# Designing a helical minibinder against Mycoplasma NusB

The target is the Mycoplasma transcription antitermination protein NusB: METSSSAIWKRRVSVVQVIYSELITDQDFSKIDLSDQRDNWIDFENKIFDNYLNNKHKYISLVESYLKSNWSLERLNTLCASILLEAISEFYVFKTPVKVLITESVKTAKNYCDENEYRIVNRVLEDFLKNEAVNT

The starting design is a 78-residue minibinder: DELEELLREIAEMFREGERKREEILEMIRRAEDGDDDDDDEEAISRAKAELVELAKDFLKVGVRLSKVLQEEAEENEQ

Predicted structure:
């Protein structure tokens, strides 16, 4: 149970790390051979990343809609952006429970970002997921 | 233990990536304020190329992480 949850969190980190590598270089990873990165991925990582690649620009626009009105994704810490994009993709692929998704994504932000950044991750995900629950 | 050391290495790589990105953004901002366009453009291009090289190292660390996670999962199945 706890070991399984910890392992899943680390698999989220693996996906976040690949998204980060794409964003920080401004490359298009849908055009790059990532078979080495994916060789040890399971269904969890592969589906989240594939969905992200297929919807990248839509999810970026979605994150921007929840930022301050004069902010674009580039003004956000790139790691925060990567955490948010993984979380949004995971939500649409697996319908991960809202509380789990927020808890796990904020955990990632707390491990790798400072206080200002993980508060942003928390706020954006809460707003996004609240809006999605209302629209269902 | 191996996973914790790897996660610490990943944290350092995130910090290095953010540091390099901030350097590039600062160079761009200075170029917009300054008059010397040719030297600034070359420096920015070189810094972006260095970031691409750094990202290759990030991806190698990611492969190591995924390999350790898969090995751990296989051990737990026994």
């Amino acid at each position: 149970m706890e070991t399984s949850s910890s392992a899943i969190w680390k698999r989220r980190v693996s996906v976040v790390q690949v998204i980060y590598s794409e964003l920080i270089t401004d490359q298009d990873f849908s055009k790059i051979d990532l078979s080495d990165q994916r060789d040890n991925w399971i269904d969890f990582e592969n589906k989240i990343f594939d969905n992200y690649l297929n919807n990248k620009h839509k999810y970026i626009s979605l994150v921007e809609s929840y930022l301050k009105s004069n902010w674009s994704l580039e003004r956000l810490n790139t790691l925060c952006a990567s955490i948010l994009l993984e979380a949004i993709s995971e939500f649409y692929v697996f319908k991960t429970p809202v509380k789990v998704l927020i808890t796990e994504s904020v955990k990632t932000a707390k491990n790798y970002c400072d206080e200002n950044e993980y508060r942003i991750v928390n706020r954006v995900l809460e707003d996004f997921l609240k809006n999605e629950a209302v629209n269902t | 233990d191996e996973l914790e050391e790897l996660l610490r290495e990943i944290a350092e790589m995130f910090r290095e990536g953010e540091r390099k990105r901030e350097e590039i953004l600062e160079m761009i901002r200075r170029a917009e304020d300054g008059d010397d366009d040719d030297d600034d453009e070359e420096a920015i291009s070189r810094a972006k190329a260095e970031l691409v090289e750094l990202a290759k190292d990030f991806l190698k660390v990611g492969v190591r992480l995924s390999k350790v996670l898969q090995e751990e999962a296989e051990e737990n199945e026994q």

The binder lays two helices against NusB. Helix 1 runs from target W9 and K10, past Y112, Y20 and L79, to N77 and T78. Helix 2 follows the target helix bearing S14, Q17, S21 and T25 and reaches a loop containing D36, Q37, N40 and W41.

All structures and effects described here are model predictions, untested by experiment. Each trial mutates the binder and is compared with the running best, initially the starting design.

## Trial 1: S66I and L69I

On helix 2, S66 hydrogen-bonds to target S14 and W41, while L69 rests against target K10 and R11. With isoleucine at both positions, the design is predicted to bind more weakly. I66 touches target R11, S14, N40 and W41 but has no hydroxyl for hydrogen bonding, and I69 keeps only K10. Leaving polar partners unsatisfied is a plausible cost, though either mutation could contribute.

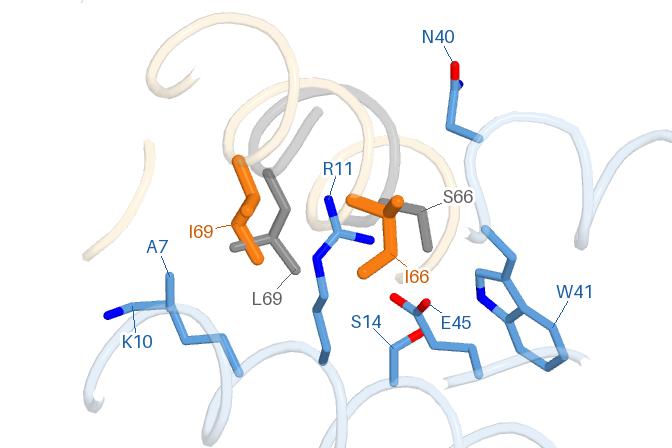
S66I and L69I near target K10, R11, S14 and W41, with old side chains gray, new ones orange and target residues blue. The close-ups each come from a single predicted structure, whose polar contacts are dashed; only those that persist from model to model count as bonds in the text.

## Trial 2: V63R and L69V

V63 lies against target loop residues D36 and Q37, and L69 against target K10 and R11. Predicted affinity stays about the same, so neither mutation is kept. R63 adds a salt bridge to target D39 and a hydrogen bond to the D36 backbone, and V69 retains leucine's partners. However, binder S66 loses its bond to target S14, so gains and losses may cancel.

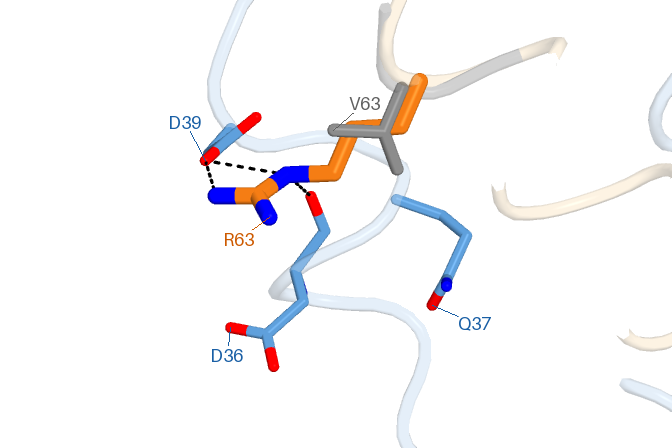
V63R beside target D36, Q37 and D39.

## Trial 3: R21W and F58D

R21, on helix 1, leans on target I24 and hydrogen-bonds to T78 and the E74 backbone. F58, on helix 2, contacts target Q17 and Y20. The pair is predicted to destabilize the complex severely, and no reliable binding arrangement emerges. Tryptophan cannot reproduce arginine's polar reach, and aspartate puts a charge where a ring met target Y20; either could be responsible.

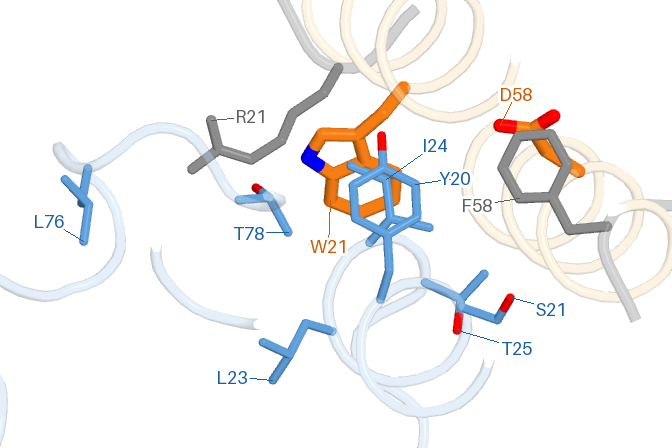
R21W and F58D, laid onto the earlier design's pose, near target Y20, I24 and T78.

## Trial 4: L7W and I10Y

Early in helix 1, L7 touches target W9 and K10, and I10 touches target Y112. The doubly aromatic variant is expected to be a weaker binder. W7 adds target V13, while Y10 trades Y112 for V13 and Q17. Farther along, binder E18 loses a hydrogen bond to target Y20, suggesting that the larger rings nudge the helix.

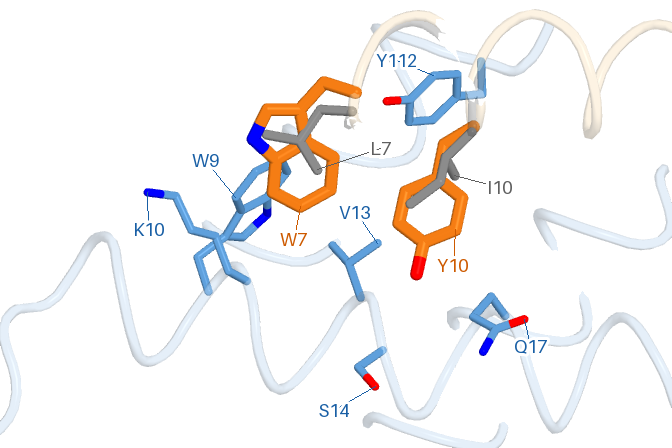
L7W and I10Y with target W9, K10, V13, Q17 and Y112.

## Trial 5: F14N and E18D

In the middle of helix 1, F14 nestles among target Q17, Y20, L79 and Y112, and E18 hydrogen-bonds to target Y20 and N77. These mutations are expected to reduce affinity sharply, and the binder's placement becomes uncertain. Asparagine probably fills the largely hydrophobic pocket poorly, and the shorter aspartate may not reach glutamate's partners.

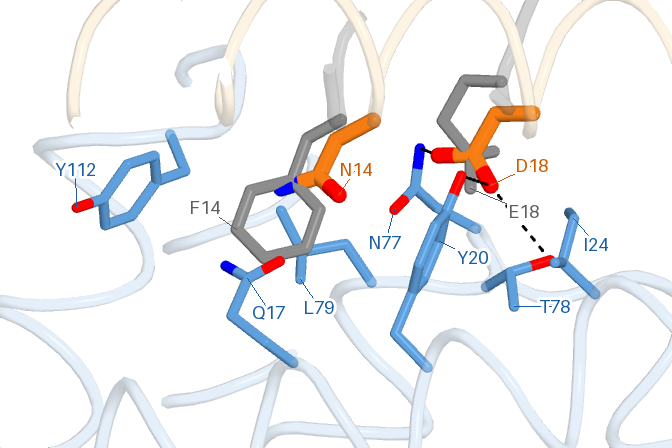
F14N and E18D near target Y20, N77, L79 and Y112.

## Trial 6: A11V and E18G

A11 sits against target Y112, and E18 spans target Y20, N77 and T78. The variant is predicted to bind far more weakly, with no dependable model of the complex. Glycine removes the hydrogen-bonding side chain and tends to loosen helices, while branched valine may crowd Y112. Their effects cannot be separated.

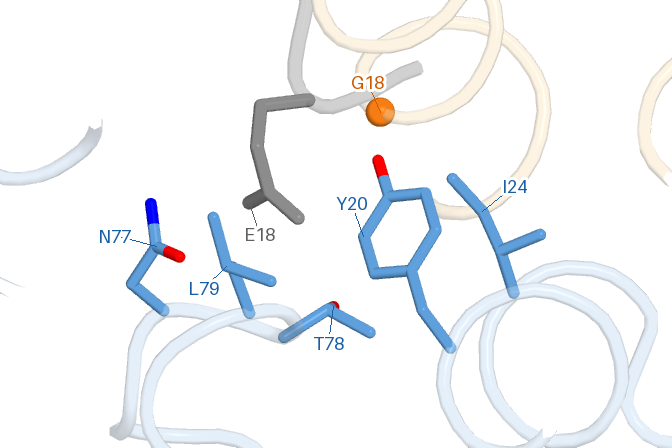
E18G near target Y20, N77 and T78.

## Trial 7: F14L and E18P

F14 occupies the pocket between target Y20, L79 and Y112, one turn from E18 and its bonds to target Y20 and N77. A much weaker binder is expected, and the model settles on no trustworthy pose. Proline lacks both the carboxylate and the backbone NH a helix needs, which could mask whether leucine is tolerated at position 14.

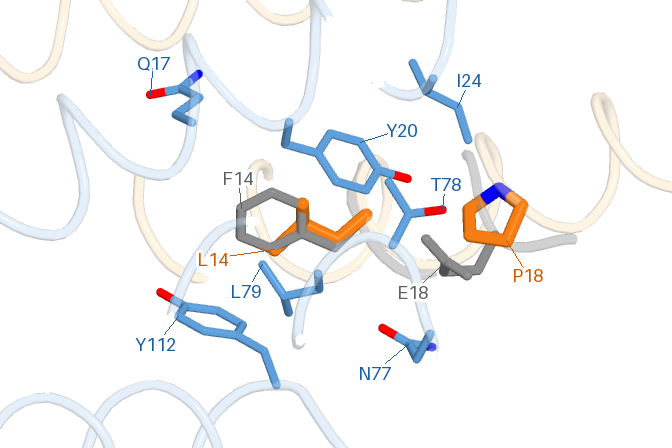
F14L and E18P near target Y20, N77, L79 and Y112.

## Trial 8: R21Y and L51M

R21 and L51 meet target I24 from different helices, and R21 also bonds to target E74 and T78. The mutations are predicted to destabilize the complex. Both new residues still touch I24, but Y21 makes neither hydrogen bond. That loss is the likelier cause, although methionine's share is unknown.

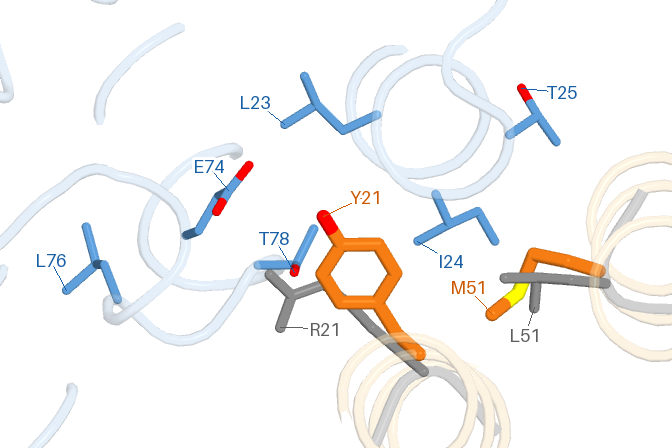
R21Y and L51M around target I24, E74 and T78.

## Trial 9: L7F and V63A

L7 contacts target W9 and K10, while V63 contacts target D36 and Q37. No appreciable change in affinity is expected, and the starting design remains the running best. F7 additionally reaches target V13, whereas A63 only grazes the loop. A small gain may offset a small loss, or neither may matter much.

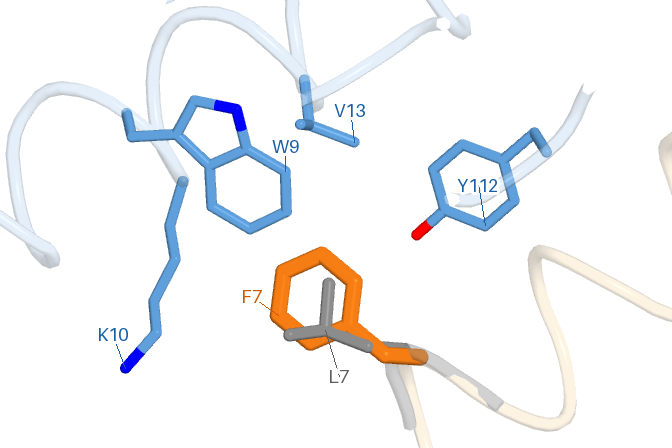
L7F beside target W9, K10 and V13.

## Trial 10: F14M and L51F

F14 lies among target Q17, Y20, L79 and Y112, and L51 rests on target I24. Together the mutations are predicted to destabilize the complex greatly. M14 keeps the same neighbors and F51 adds target T25, though binder L59 and Q70 lose contacts with the target loop. These changes hardly explain so large a drop; flexible methionine may fill the pocket less well than a flat ring.

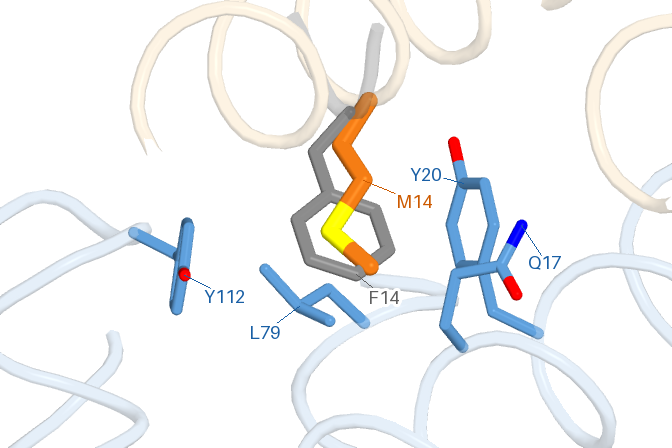
M14 replacing F14 among target Q17, Y20, L79 and Y112.

## Trial 11: V63R and K67E

Both positions face the target loop, where V63 touches D36 and Q37 and K67 just brushes N40. This design is predicted to bind more tightly and becomes the running best, carrying both mutations forward. R63 forms a salt bridge with target D39 and bonds to the D36 backbone, while E67 settles against N40.

Arginine made the same bonds in trial 2 without a net gain, so either K67E helps or L69V hid a benefit. Replacing lysine with glutamate one turn from R63 may also suit the helix electrostatically.

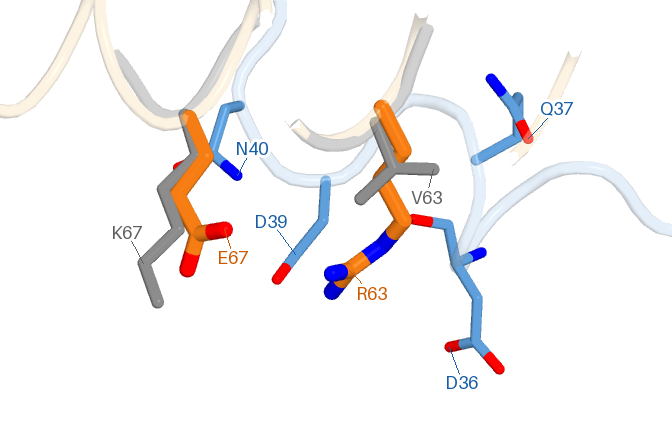
V63R and K67E facing target D36, Q37, D39 and N40.

## Trial 12: L7K and R21K

L7 covers target W9 and K10, and R21 links to target I24, E74 and T78. The double lysine variant is expected to be a far weaker binder. K21 keeps arginine's partners and adds a bond to the target L76 backbone, but binder E18 loses hydrogen bonds to target Y20 and N77. K7 no longer touches target K10, perhaps through charge repulsion. Conserving the charge at position 21 evidently does not guarantee the surrounding network.

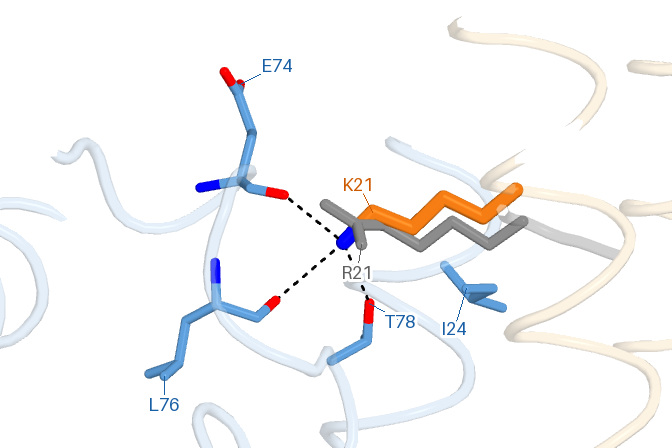
R21K near target I24, E74, L76 and T78.

## Trial 13: L51M and L65I

On helix 2, L51 touches target I24 and L65 touches target S14. The variant is predicted to bind about as tightly as the running best and is not retained. M51 extends to target T25, while I65 nearly leaves S14. Methionine's apparent tolerance here points toward R21Y as the liability in trial 8.

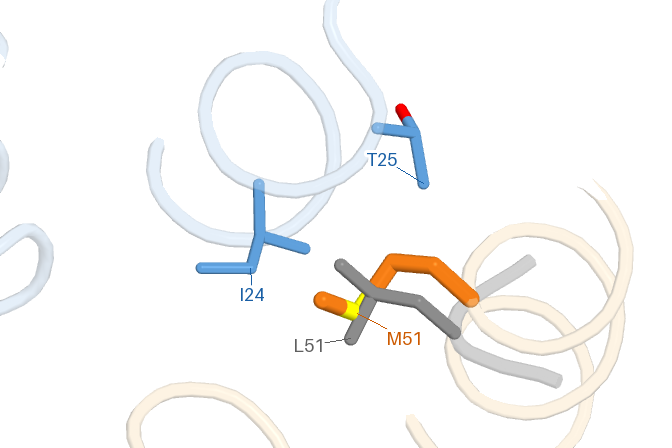
L51M beside target I24 and T25.

## Trial 14: E18W and A73W

In the running best, E18 bonds to target Y20 and N77 and to the backbone of T78 and L79. A73, late in helix 2, has no persistent target partner. The two tryptophans are expected to reduce affinity. W18 merely rests on N77, and W73 gains no lasting contact, so the lost hydrogen-bond network is the probable cause.

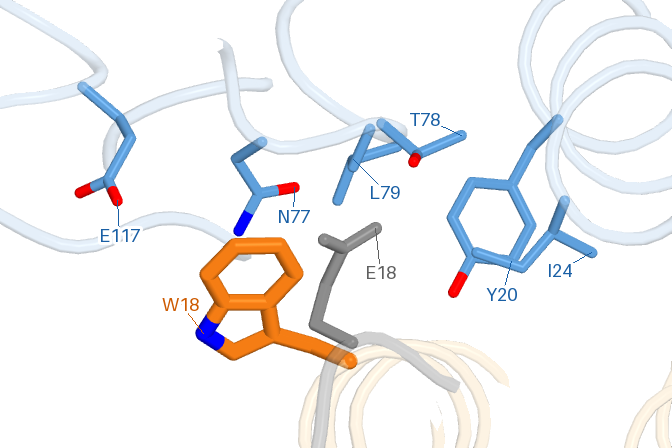
E18W near target Y20, N77, T78 and L79.

## Trial 15: L51P and E67D

L51 meets target I24, and E67 meets target N40. A large destabilization of the complex is predicted. D67 gains a hydrogen bond to N40, but P51 leaves I24 and only skims target T25 and Q27. Helix 1 shifts too, with binder L7 losing target W9 and K10. Proline probably distorts helix 2 and changes how the whole binder sits.

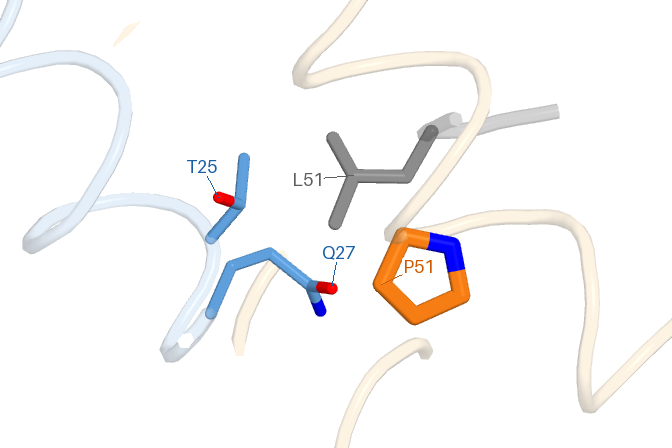
L51P near target T25 and Q27, with the old binder laid onto the new pose.

## Trial 16: L3Q and F58L

L3, near the binder's N-terminus, touches target K10, while F58 lies against target Q17 and Y20. The result is expected to be a stronger binder, and both mutations enter the running best. Q3 hydrogen-bonds to K10. L58 keeps both neighbors despite losing a backbone hydrogen bond to Q17, and binder A55 now reaches target S21. Glutamine may suit the lysine better, or the smaller leucine may let helix 2 sit closer; neither is tested alone.

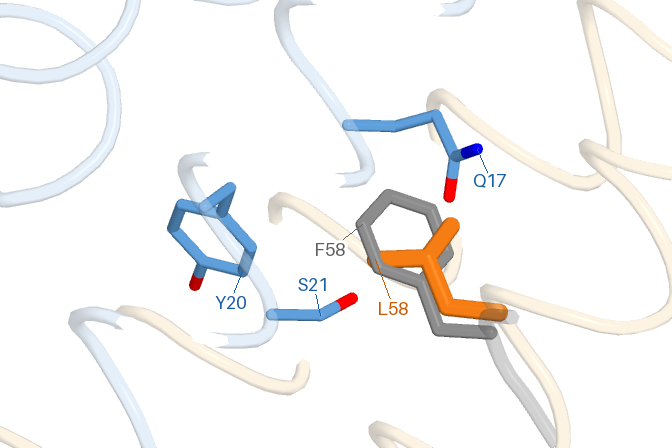
F58L beside target Q17, Y20 and S21.

## Trial 17: I28E and E32A

I28 and E32 lie late in helix 1, and neither engages the target consistently. The mutations are expected to leave affinity essentially unchanged and are not kept. E28 and A32 also stay clear of NusB, which probably explains the indifference.

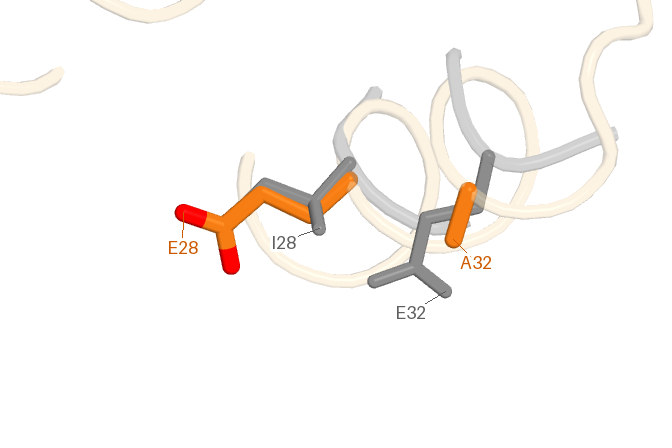
I28E and E32A, with no target residue close enough to be drawn.

## Trial 18: G62L and L69Y

On helix 2, G62 passes lightly over target S14, Q17 and Q37, while L69 contacts target A7, K10 and R11. Far weaker binding is predicted, and the model cannot place the binder with confidence. Glycine may permit a close approach that leucine blocks, although the bulky tyrosine could also interfere.

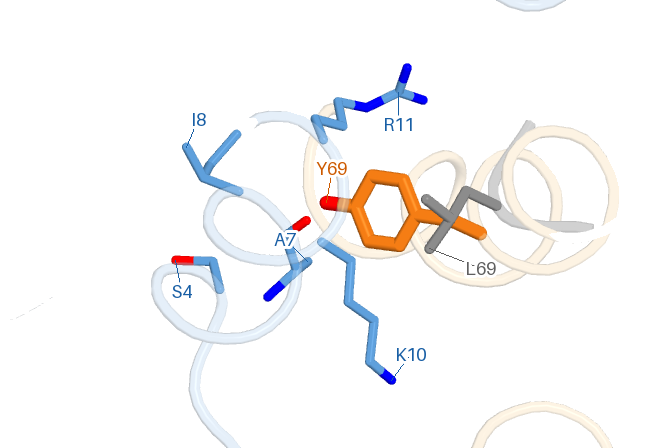
L69Y near target A7, K10 and R11.

## Trial 19: I10R and A11G

I10 now has no regular target contact, whereas A11 still rests on target Y112. This pair is predicted to destabilize the complex, leaving the running best unchanged. R10 reaches target Q17, but G11 almost loses Y112, binder L7 leaves target W9 and K10, and binder E18 loses a bond to target Y20. Removing alanine's methyl group and helical preference may unseat helix 1, though arginine could contribute.

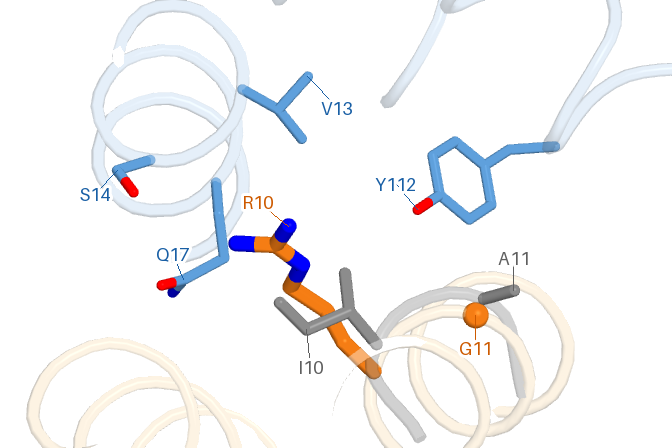
I10R and A11G near target V13, Q17 and Y112.

## The final design

The best design overall comes from trial 16 and carries L3Q, F58L, V63R and K67E: DEQEELLREIAEMFREGERKREEILEMIRRAEDGDDDDDDEEAISRAKAELVELAKDLLKVGRRLSEVLQEEAEENEQ

It is predicted to bind far more tightly than the starting design, with a confidently modelled interface.

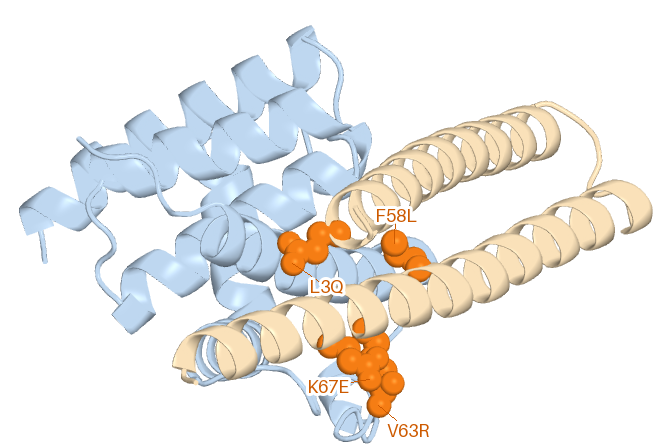
The final complex, with the target pale blue, the binder pale orange and side chains that differ from the start as orange spheres.

## What NusB wants from a binder

The predictions favor an intact core on helix 1: a phenyl ring at position 14 among target Y20, L79 and Y112, glutamate at 18 bonding to target Y20 and the N77–L79 segment, and arginine at 21 reaching target E74 and T78. Every variant altering these positions is predicted to bind more weakly, though each carries a second mutation. Nearby, the models favor a hydrophobic residue at 7 against target W9 and K10, and alanine at 11 against Y112.

On helix 2, they favor leucine or methionine at 51 against target I24, leucine at 58 against target Y20, glycine at 62, serine at 66 for target S14 and W41, and leucine at 69 against target K10 and R11. The predicted gains come in pairs: R63 with E67 at the target's D36–N40 loop, and L58 with a Q3 that bonds to target K10.

The predictions argue against proline or new glycines in the contacting helices, charges on hydrophobic contacts, bulk where the helices approach NusB closely, and trading hydrogen bonds for mere surface contact.